A helical minibinder for an ArsR regulatory protein

A tyrosine sits in the middle of the site we are looking at, on a helix of the regulatory protein ArsR from Fluviicola. Glutamates surround it, and to one side lies a hairpin with acidic residues at its tip. Every structure here is computed, and every statement about binding is inferred from those structures, with nothing measured.

Our target, which may be one domain of the protein, is: MGAIKFANYPQTQIRKSDVARAVSVPARITILKEIIAEGRTNGLYLTEVLRLSQPTIHHHLMVLKSSGLIKGDYFEESYFWYLNSECENELNAISWFLED

Our starting binder, 81 residues long, is: SRLRRLLRRLAELIRRLGRVIRIGLRELAEAIAAGSEEESEEKRERRKAYIRGLIELYGEMIENTIRRIKETIKEIIEALQ

This is the structural model for those sequences.
Amino acid sequence: MGAIKFANYPQTQIRKSDVARAVSVPARITILKEIIAEGRTNGLYLTEVLRLSQPTIHHHLMVLKSSGLIKGDYFEESYFWYLNSECENELNAISWFLED
Amino acid sequence: SRLRRLLRRLAELIRRLGRVIRIGLRELAEAIAAGSEEESEEKRERRKAYIRGLIELYGEMIENTIRRIKETIKEIIEALQ
Repeated sequence: MGAIKFANYPQTQIRKSDVARAVSVPARITILKEIIAEGRTNGLYLTEVLRLSQPTIHHHLMVLKSSGLIKGDYFEESYFWYLNSECENELNAISWFLED
Repeated sequence: SRLRRLLRRLAELIRRLGRVIRIGLRELAEAIAAGSEEESEEKRERRKAYIRGLIELYGEMIENTIRRIKETIKEIIEALQ
């Protein structure tokens, strides 16, 4: 019986795993670099920059959001994405992936 | 060398500025063009709010990029002294 995926791991290990998953795909590394450079962005801008479909960009943004590294919110009727201000330690931990 | 690295960074920032402006103007033009005289007052106000949000976002992106260009130029000047 494949019950391994129901194991209870410490929250710190789950958190680290989520952050590791976030940087396991080149597109998500690129998105993070764009957000760091600009402060915030929107999905259409990223679609143009990465030349990926809107659904693909949205998927990557949702993975990054579920990892806790980024947040999304409205300003007026425009939706934007930005770094989670509480993730400095996580960003330091993945800094090698974000360096040129 | 440090100077070569700084010049490469400056060129990249200038390319980024152009990209942000081009894409931002395209999004703004599309949002403005989406309007019609037949749209409801509610839809028109939502579209205006969306346009204000785009202006805020791209304005901030431009400002950040210009700030980094200025910082890089200062470093280049320091490297030449």

That tyrosine is the target's Tyr45, and both binder helices touch it. The first helix also reaches the target's Glu34, Glu38 and Glu48 with arginines. The second runs from the hairpin, Phe75 to Phe80, across the Arg40 to Asn42 loop and on to Ala37. All swaps are in the binder, and each mutant is built from and compared with the reference, our best design so far.

We begin with L57E, which comes out far behind in the prediction. The binder's Leu57, on the second helix, lies against the target's Arg40, Thr41 and Asn42. With glutamate there, the complex cannot be modelled reliably. A nearby arginine might seem a good partner, but the likely cost is burying a charge where a hydrocarbon side chain fits.

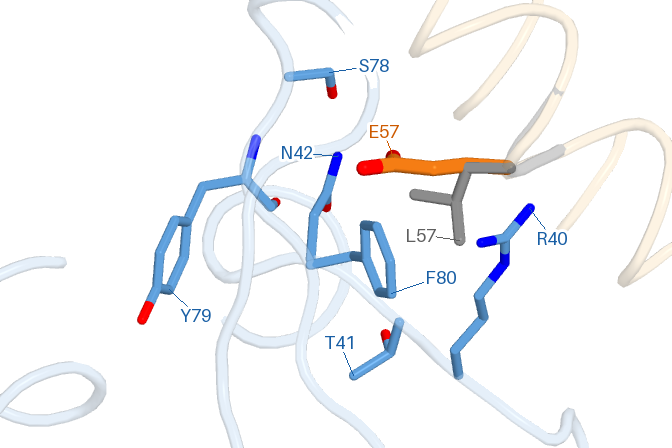
L57E laid onto the earlier pose near the target's Arg40, Thr41 and Asn42, with the old side chain gray, the new one orange and target residues blue. Only one of the repeated predictions is pictured each time, with dashes for its possible hydrogen bonds; the text follows the consensus of the predictions, so the two can differ.

L57W ranks lower. Tryptophan keeps the leucine's partners and reaches the target's Tyr45 and Phe80, while the binder's Arg68 gains a salt bridge to Glu38. On the first helix, though, Arg19 loses its hold on the target's Tyr45 and Val49, and Arg16 no longer rests against Glu38. The large ring seems to make its contacts at the other helix's expense.

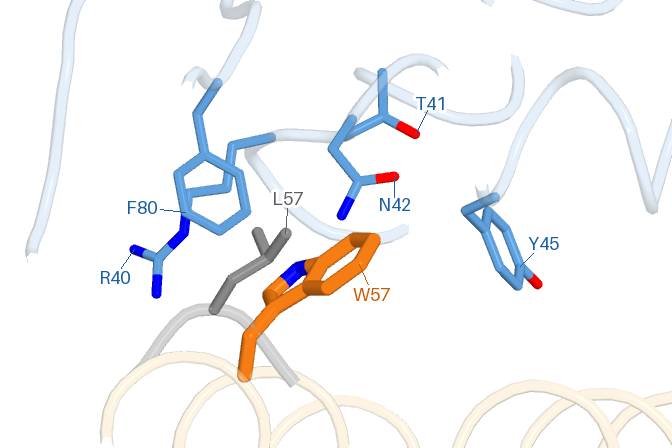
L57W with the target's Arg40, Thr41, Asn42, Tyr45 and Phe80.

R16N is predicted to bind more tightly, and becomes the reference. Arg16, on the binder's first helix, forms salt bridges with the target's Glu34 and Glu38, whereas asparagine only grazes Ala37, Glu38 and Tyr45. Other binder residues step in: Arg19 now pairs with Glu38, Val20 touches it too, and Leu57 reaches Phe75. Perhaps the shorter side chain lets its neighbours settle closer.

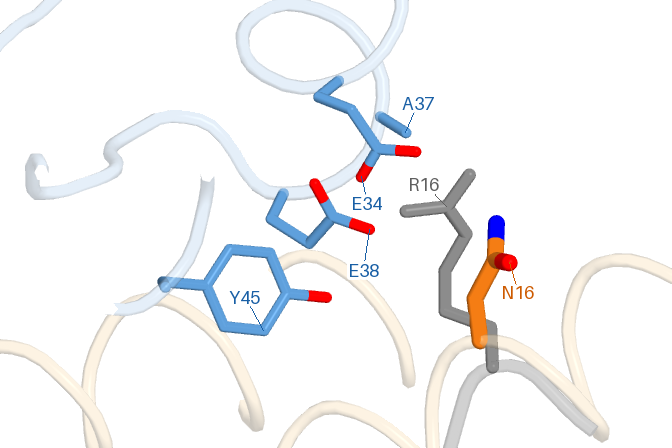
R16N with the target's Glu34, Ala37, Glu38 and Tyr45.

A49Y is far inferior by the score. The binder's Ala49, on the second helix, sits against Glu76 and Glu77 at the tip of the target's hairpin, and the tyrosine version finds no dependable placement. When a lone methyl group makes contact, the backbones are already close, so there is probably no room for a ring.

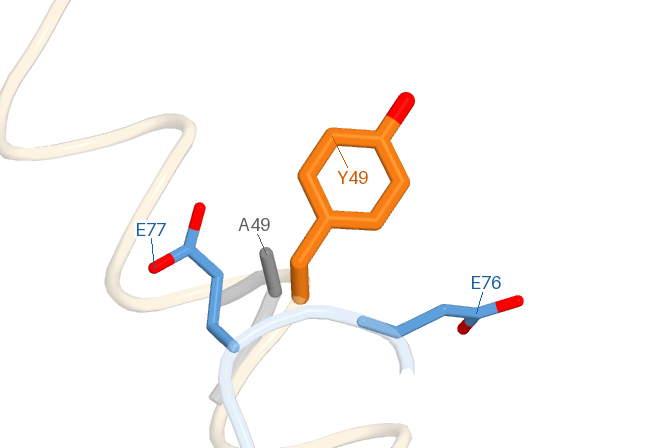
A49Y beside the target's Glu76 and Glu77.

E27I/Y58Q/E60Q is predicted to impair binding. On the first helix, Glu27 hydrogen-bonds to the target's Asn42 and touches Leu44; isoleucine touches Leu44 and Tyr45 but cannot make that bond. On the second, Gln58 gives up the contact Tyr58 has with the target's Tyr45, and Gln60 turns a salt bridge with Arg40 into a hydrogen bond. The binder's Val20 also leaves Tyr45, among other shifts. We cannot divide the blame among these swaps.

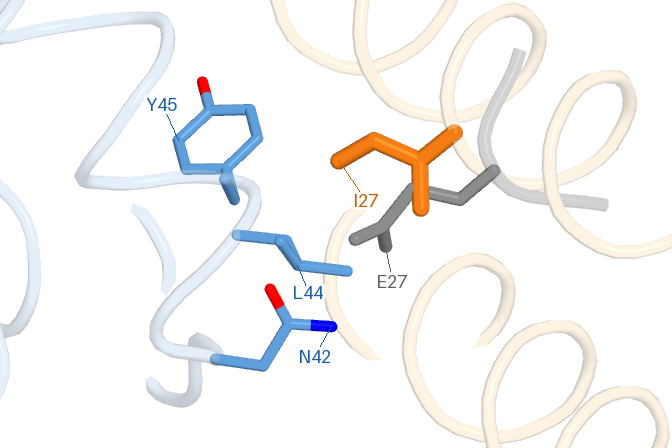
E27I with the target's Asn42, Leu44 and Tyr45.

E12M/R19K/R68K ranks much lower, and yields no trustworthy complex. Removing the binder's Glu12 should relieve a repulsion with the target's Asp100. But Arg19 bridges the target's Glu34 and Glu38, hydrogen-bonds to Tyr45 and touches Val49, while Arg68 hydrogen-bonds to the backbone of Ile36 and Ala37. Lysine keeps the charge but lacks the flat guanidinium group that serves several partners at once. That is a plausible cause, though no swap is isolated here.

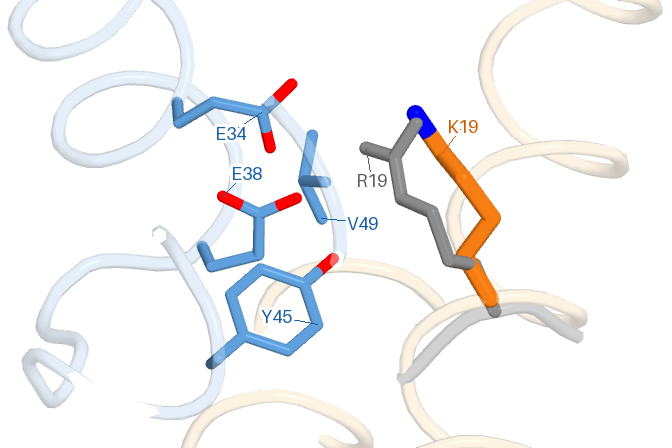
R19K with the target's Glu34, Glu38, Tyr45 and Val49.

E60K comes out ahead in the prediction, and we carry it forward with R16N. Glu60, on the binder's second helix, has a salt bridge with the target's Arg40 and touches Phe75. Lysine simply lies alongside Arg40, and the binder's Leu57 loses Phe75 and Phe80. These contacts do not explain a gain. One possibility is that a positive charge suits this largely acidic surface, even beside an arginine.

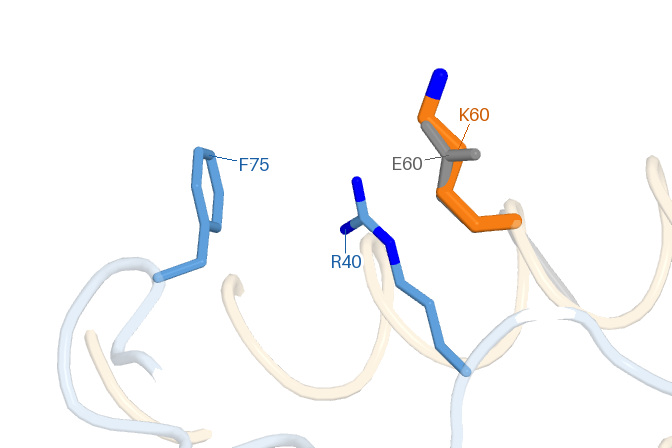
E60K with the target's Arg40 and Phe75.

R46K is predicted to bind much more weakly. In the reference, Arg46 on the second helix only brushes the target's Glu77, and lysine has no lasting partner. The binder's Glu27 also loses its hydrogen bond to Asn42. That hints at a shifted binder, but so faint a contact hardly accounts for so large a drop.

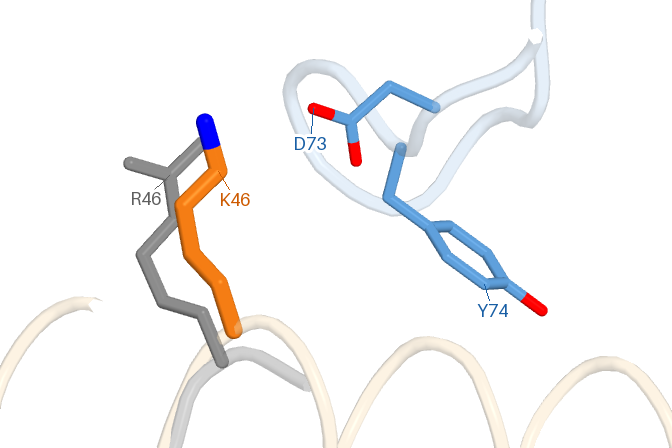
R46K near the target's Asp73 and Tyr74, with the old binder laid onto the new pose.

E56S ranks about level with the reference, so we do not keep it. Glutamate and serine at this second-helix position both touch the target's Phe75, and the binder's Tyr50 gains a backbone-to-backbone hydrogen bond with Glu76. The carboxylate at position 56 appears to be dispensable.

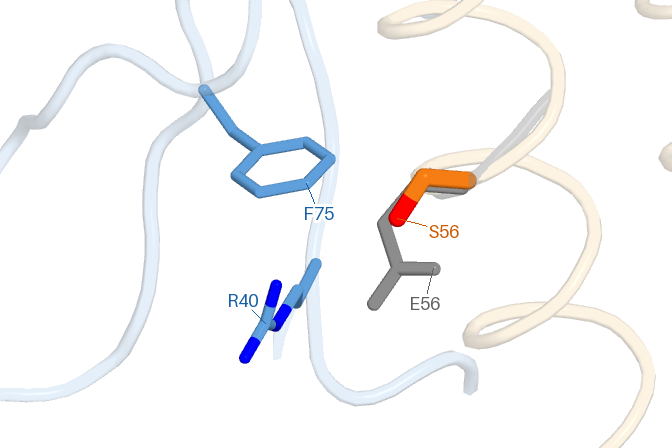
E56S with the target's Arg40 and Phe75.

With E27R, the mutant falls far behind in the prediction. The binder's Glu27 has its hydrogen bond to Asn42 and its contact with Leu44, and with arginine no convincing complex emerges. Arginine is longer, and its tip donates hydrogen bonds where a carboxylate accepts them. So even on an acidic target, this spot seems to prefer the acid.

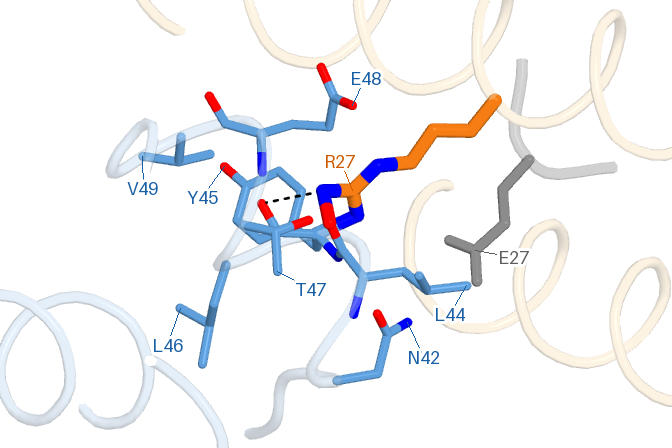
E27R beside the target's stretch from Asn42 to Val49.

Y50F is predicted to impair binding severely. The binder's Tyr50, on the second helix, rests against the hairpin's Glu77 and Ser78, and the phenylalanine version cannot be placed with any certainty. Only a hydroxyl has gone. It may matter at this polar edge, but we see no hydrogen bond from it to the target, so the contacts leave the result unexplained.

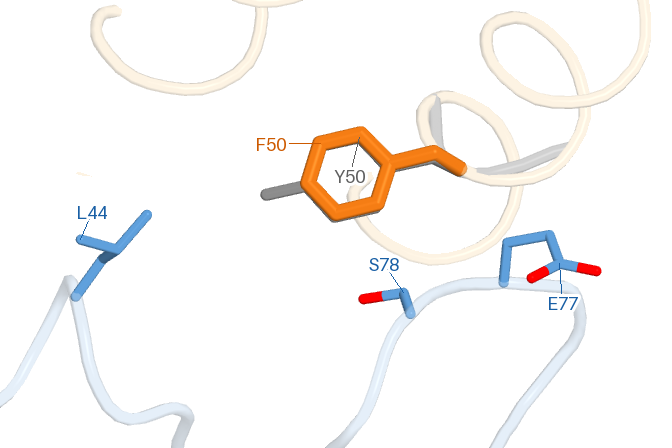
Y50F laid onto the earlier pose, with the target's Leu44, Glu77 and Ser78.

Y50F/E56K/R68K also ranks far lower, again without a reliable model. Besides changing Tyr50, it replaces the glutamate facing the target's Phe75 and the arginine bonded to the backbone of Ile36 and Ala37. Since Y50F alone does comparable damage, we learn only that the lysines do not rescue it.

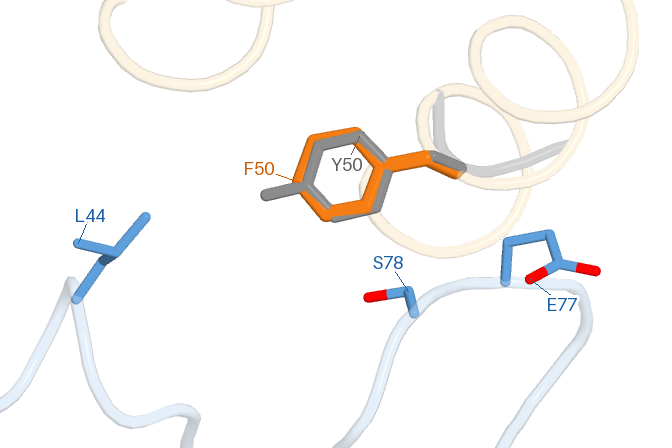
Y50F from the combined mutant, laid onto the earlier pose beside the target's Leu44, Glu77 and Ser78.

R19V is markedly inferior by the score. Valine touches the target's Tyr45 and Glu48, but the arginine's salt bridges to Glu34 and Glu38 and its hydrogen bond to Tyr45 are gone. The first helix rearranges its contacts: Arg22 pairs with the target's Glu48, Ile23 moves from Tyr45 to Leu44, and Glu27 lets go of Asn42. With this swap tested alone, we can infer that Arg19 anchors the helix.

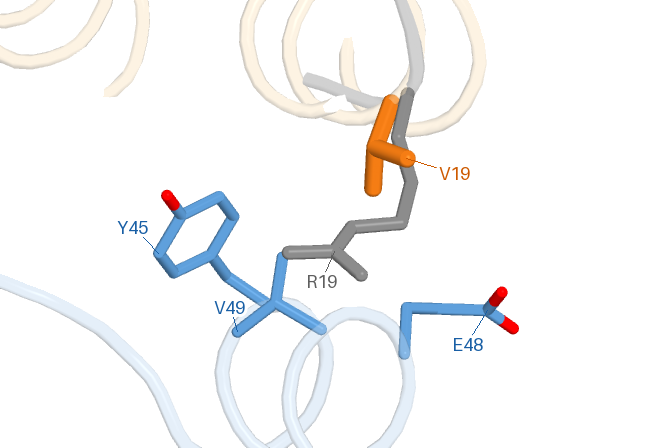
R19V with the target's Tyr45, Glu48 and Val49, the old binder laid onto the new pose.

For E27F/L54I/K60R, the predicted binding is far weaker, and the binder has no well-defined position. Phenylalanine cannot make Glu27's hydrogen bond to the target's Asn42. Isoleucine puts a branch near the backbone where Leu54 lightly meets Asn42 and Ser78, and arginine replaces the lysine alongside Arg40. Position 27 is a suspect, given the earlier mutants, but the other swaps could contribute.

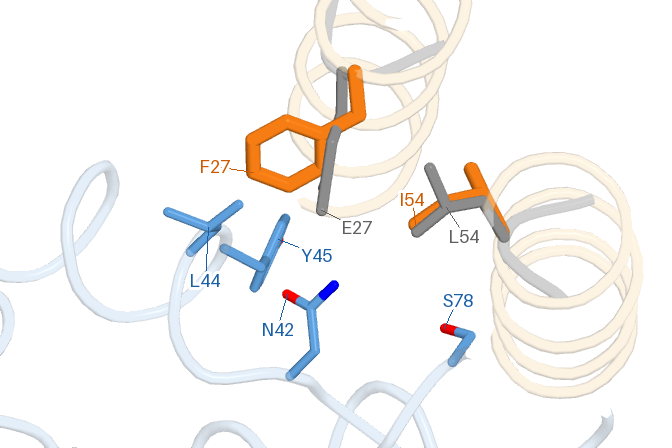
E27F and L54I laid onto the earlier pose, with the target's Asn42, Leu44, Tyr45 and Ser78.

N16R/E56K/N64K is predicted to improve binding, and becomes the reference. The restored Arg16 regains its salt bridges to the target's Glu34 and Glu38, and Lys56 keeps the contact with Phe75. Further along the second helix, Asn64 hydrogen-bonds to the backbone of Ala37; its replacement, lysine, bonds to the backbone of Ile36 and lies along Ala37, Glu38 and Gly39. The binder's Leu57 recovers Phe75 and Phe80, and Lys60 reaches Phe75.

Each swap adds positive charge, and the carbonyls exposed at the end of a target helix are natural partners for lysine. Still, no single swap earns the credit. Since removing Arg16 helps earlier, its value may depend on its surroundings, or the lysines may outweigh its cost.

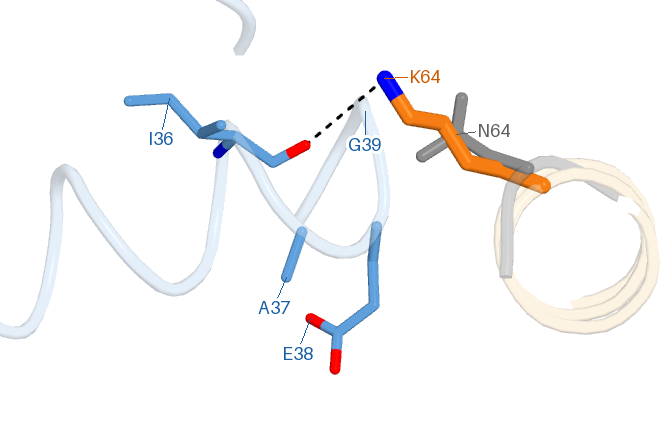
N64K with the target's Ile36, Ala37, Glu38 and Gly39.

A49I comes out far behind in the prediction, with no credible arrangement of the two chains. The binder's Ala49 here touches the target's Glu77. Isoleucine is smaller than tyrosine, yet it fares similarly, which supports the idea of a tight gap against the hairpin.

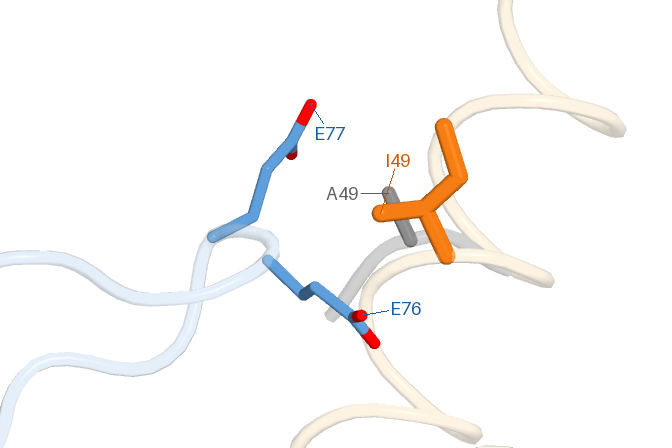
A49I beside the target's Glu76 and Glu77.

M61S ranks much lower. The binder's Met61, on the second helix, nestles among the target's Glu38, Arg40, Thr41 and Tyr45, and the serine version gives no complex we can trust. A long, flexible, nonpolar side chain can mould itself to such a hollow, while serine probably leaves it empty.

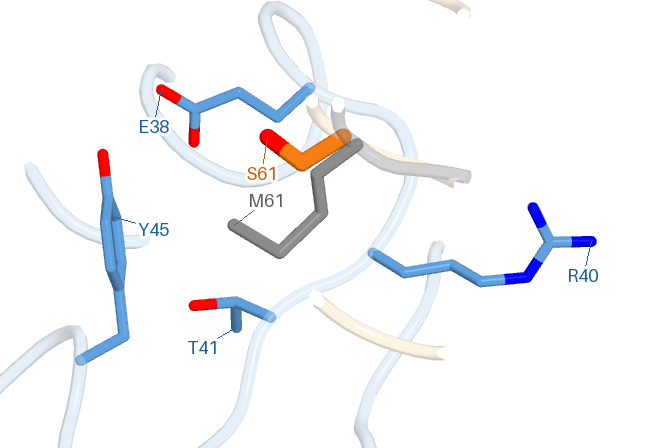
M61S laid onto the earlier pose, with the target's Glu38, Arg40, Thr41 and Tyr45.

The best design overall is therefore the reference produced by N16R/E56K/N64K. With position 16 back to arginine, it differs from the start by E56K/E60K/N64K. It ranks far higher than the start, and its interface is predicted with confidence.

Its sequence is: SRLRRLLRRLAELIRRLGRVIRIGLRELAEAIAAGSEEESEEKRERRKAYIRGLIKLYGKMIEKTIRRIKETIKEIIEALQ

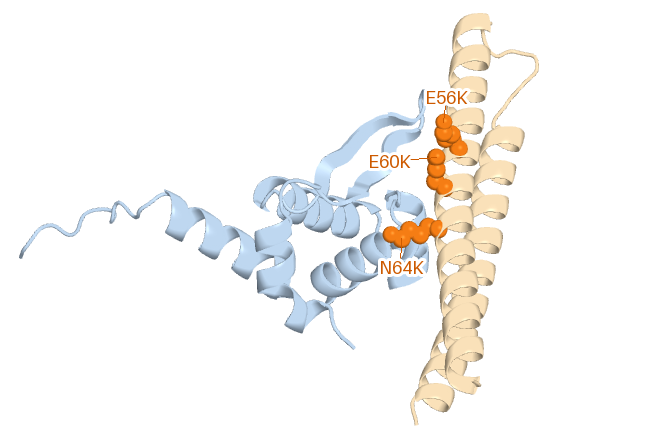
The final complex, with the target pale blue, the binder pale orange and the side chains that differ from the start as orange spheres.

So what does this target want? At the centre, the predictions favor nonpolar binder side chains of the fitting size: leucine at 57 over the target's Arg40 to Asn42 loop, and methionine at 61 beside Tyr45. The binder's Val20, Ile23 and Tyr58 also cover that tyrosine, though none is tested alone. On the first helix, they favor arginine at 19 to join the target's Glu34, Glu38 and Tyr45, and glutamate at 27 for Asn42. Against the hairpin, they favor a small alanine at 49, tyrosine at 50 and arginine at 46. Along the second helix, they favor lysine at 60, and lysines at 56 and 64 as part of a combination, while position 16 can take arginine or asparagine in the settings we see.

By the same predictions, avoid an acid or a bulky ring at 57, a short side chain at 19 or 61, and extra bulk at 49. Do not assume that positive charge helps everywhere, as position 27 shows, or that a conservative swap is safe at 46 or 50.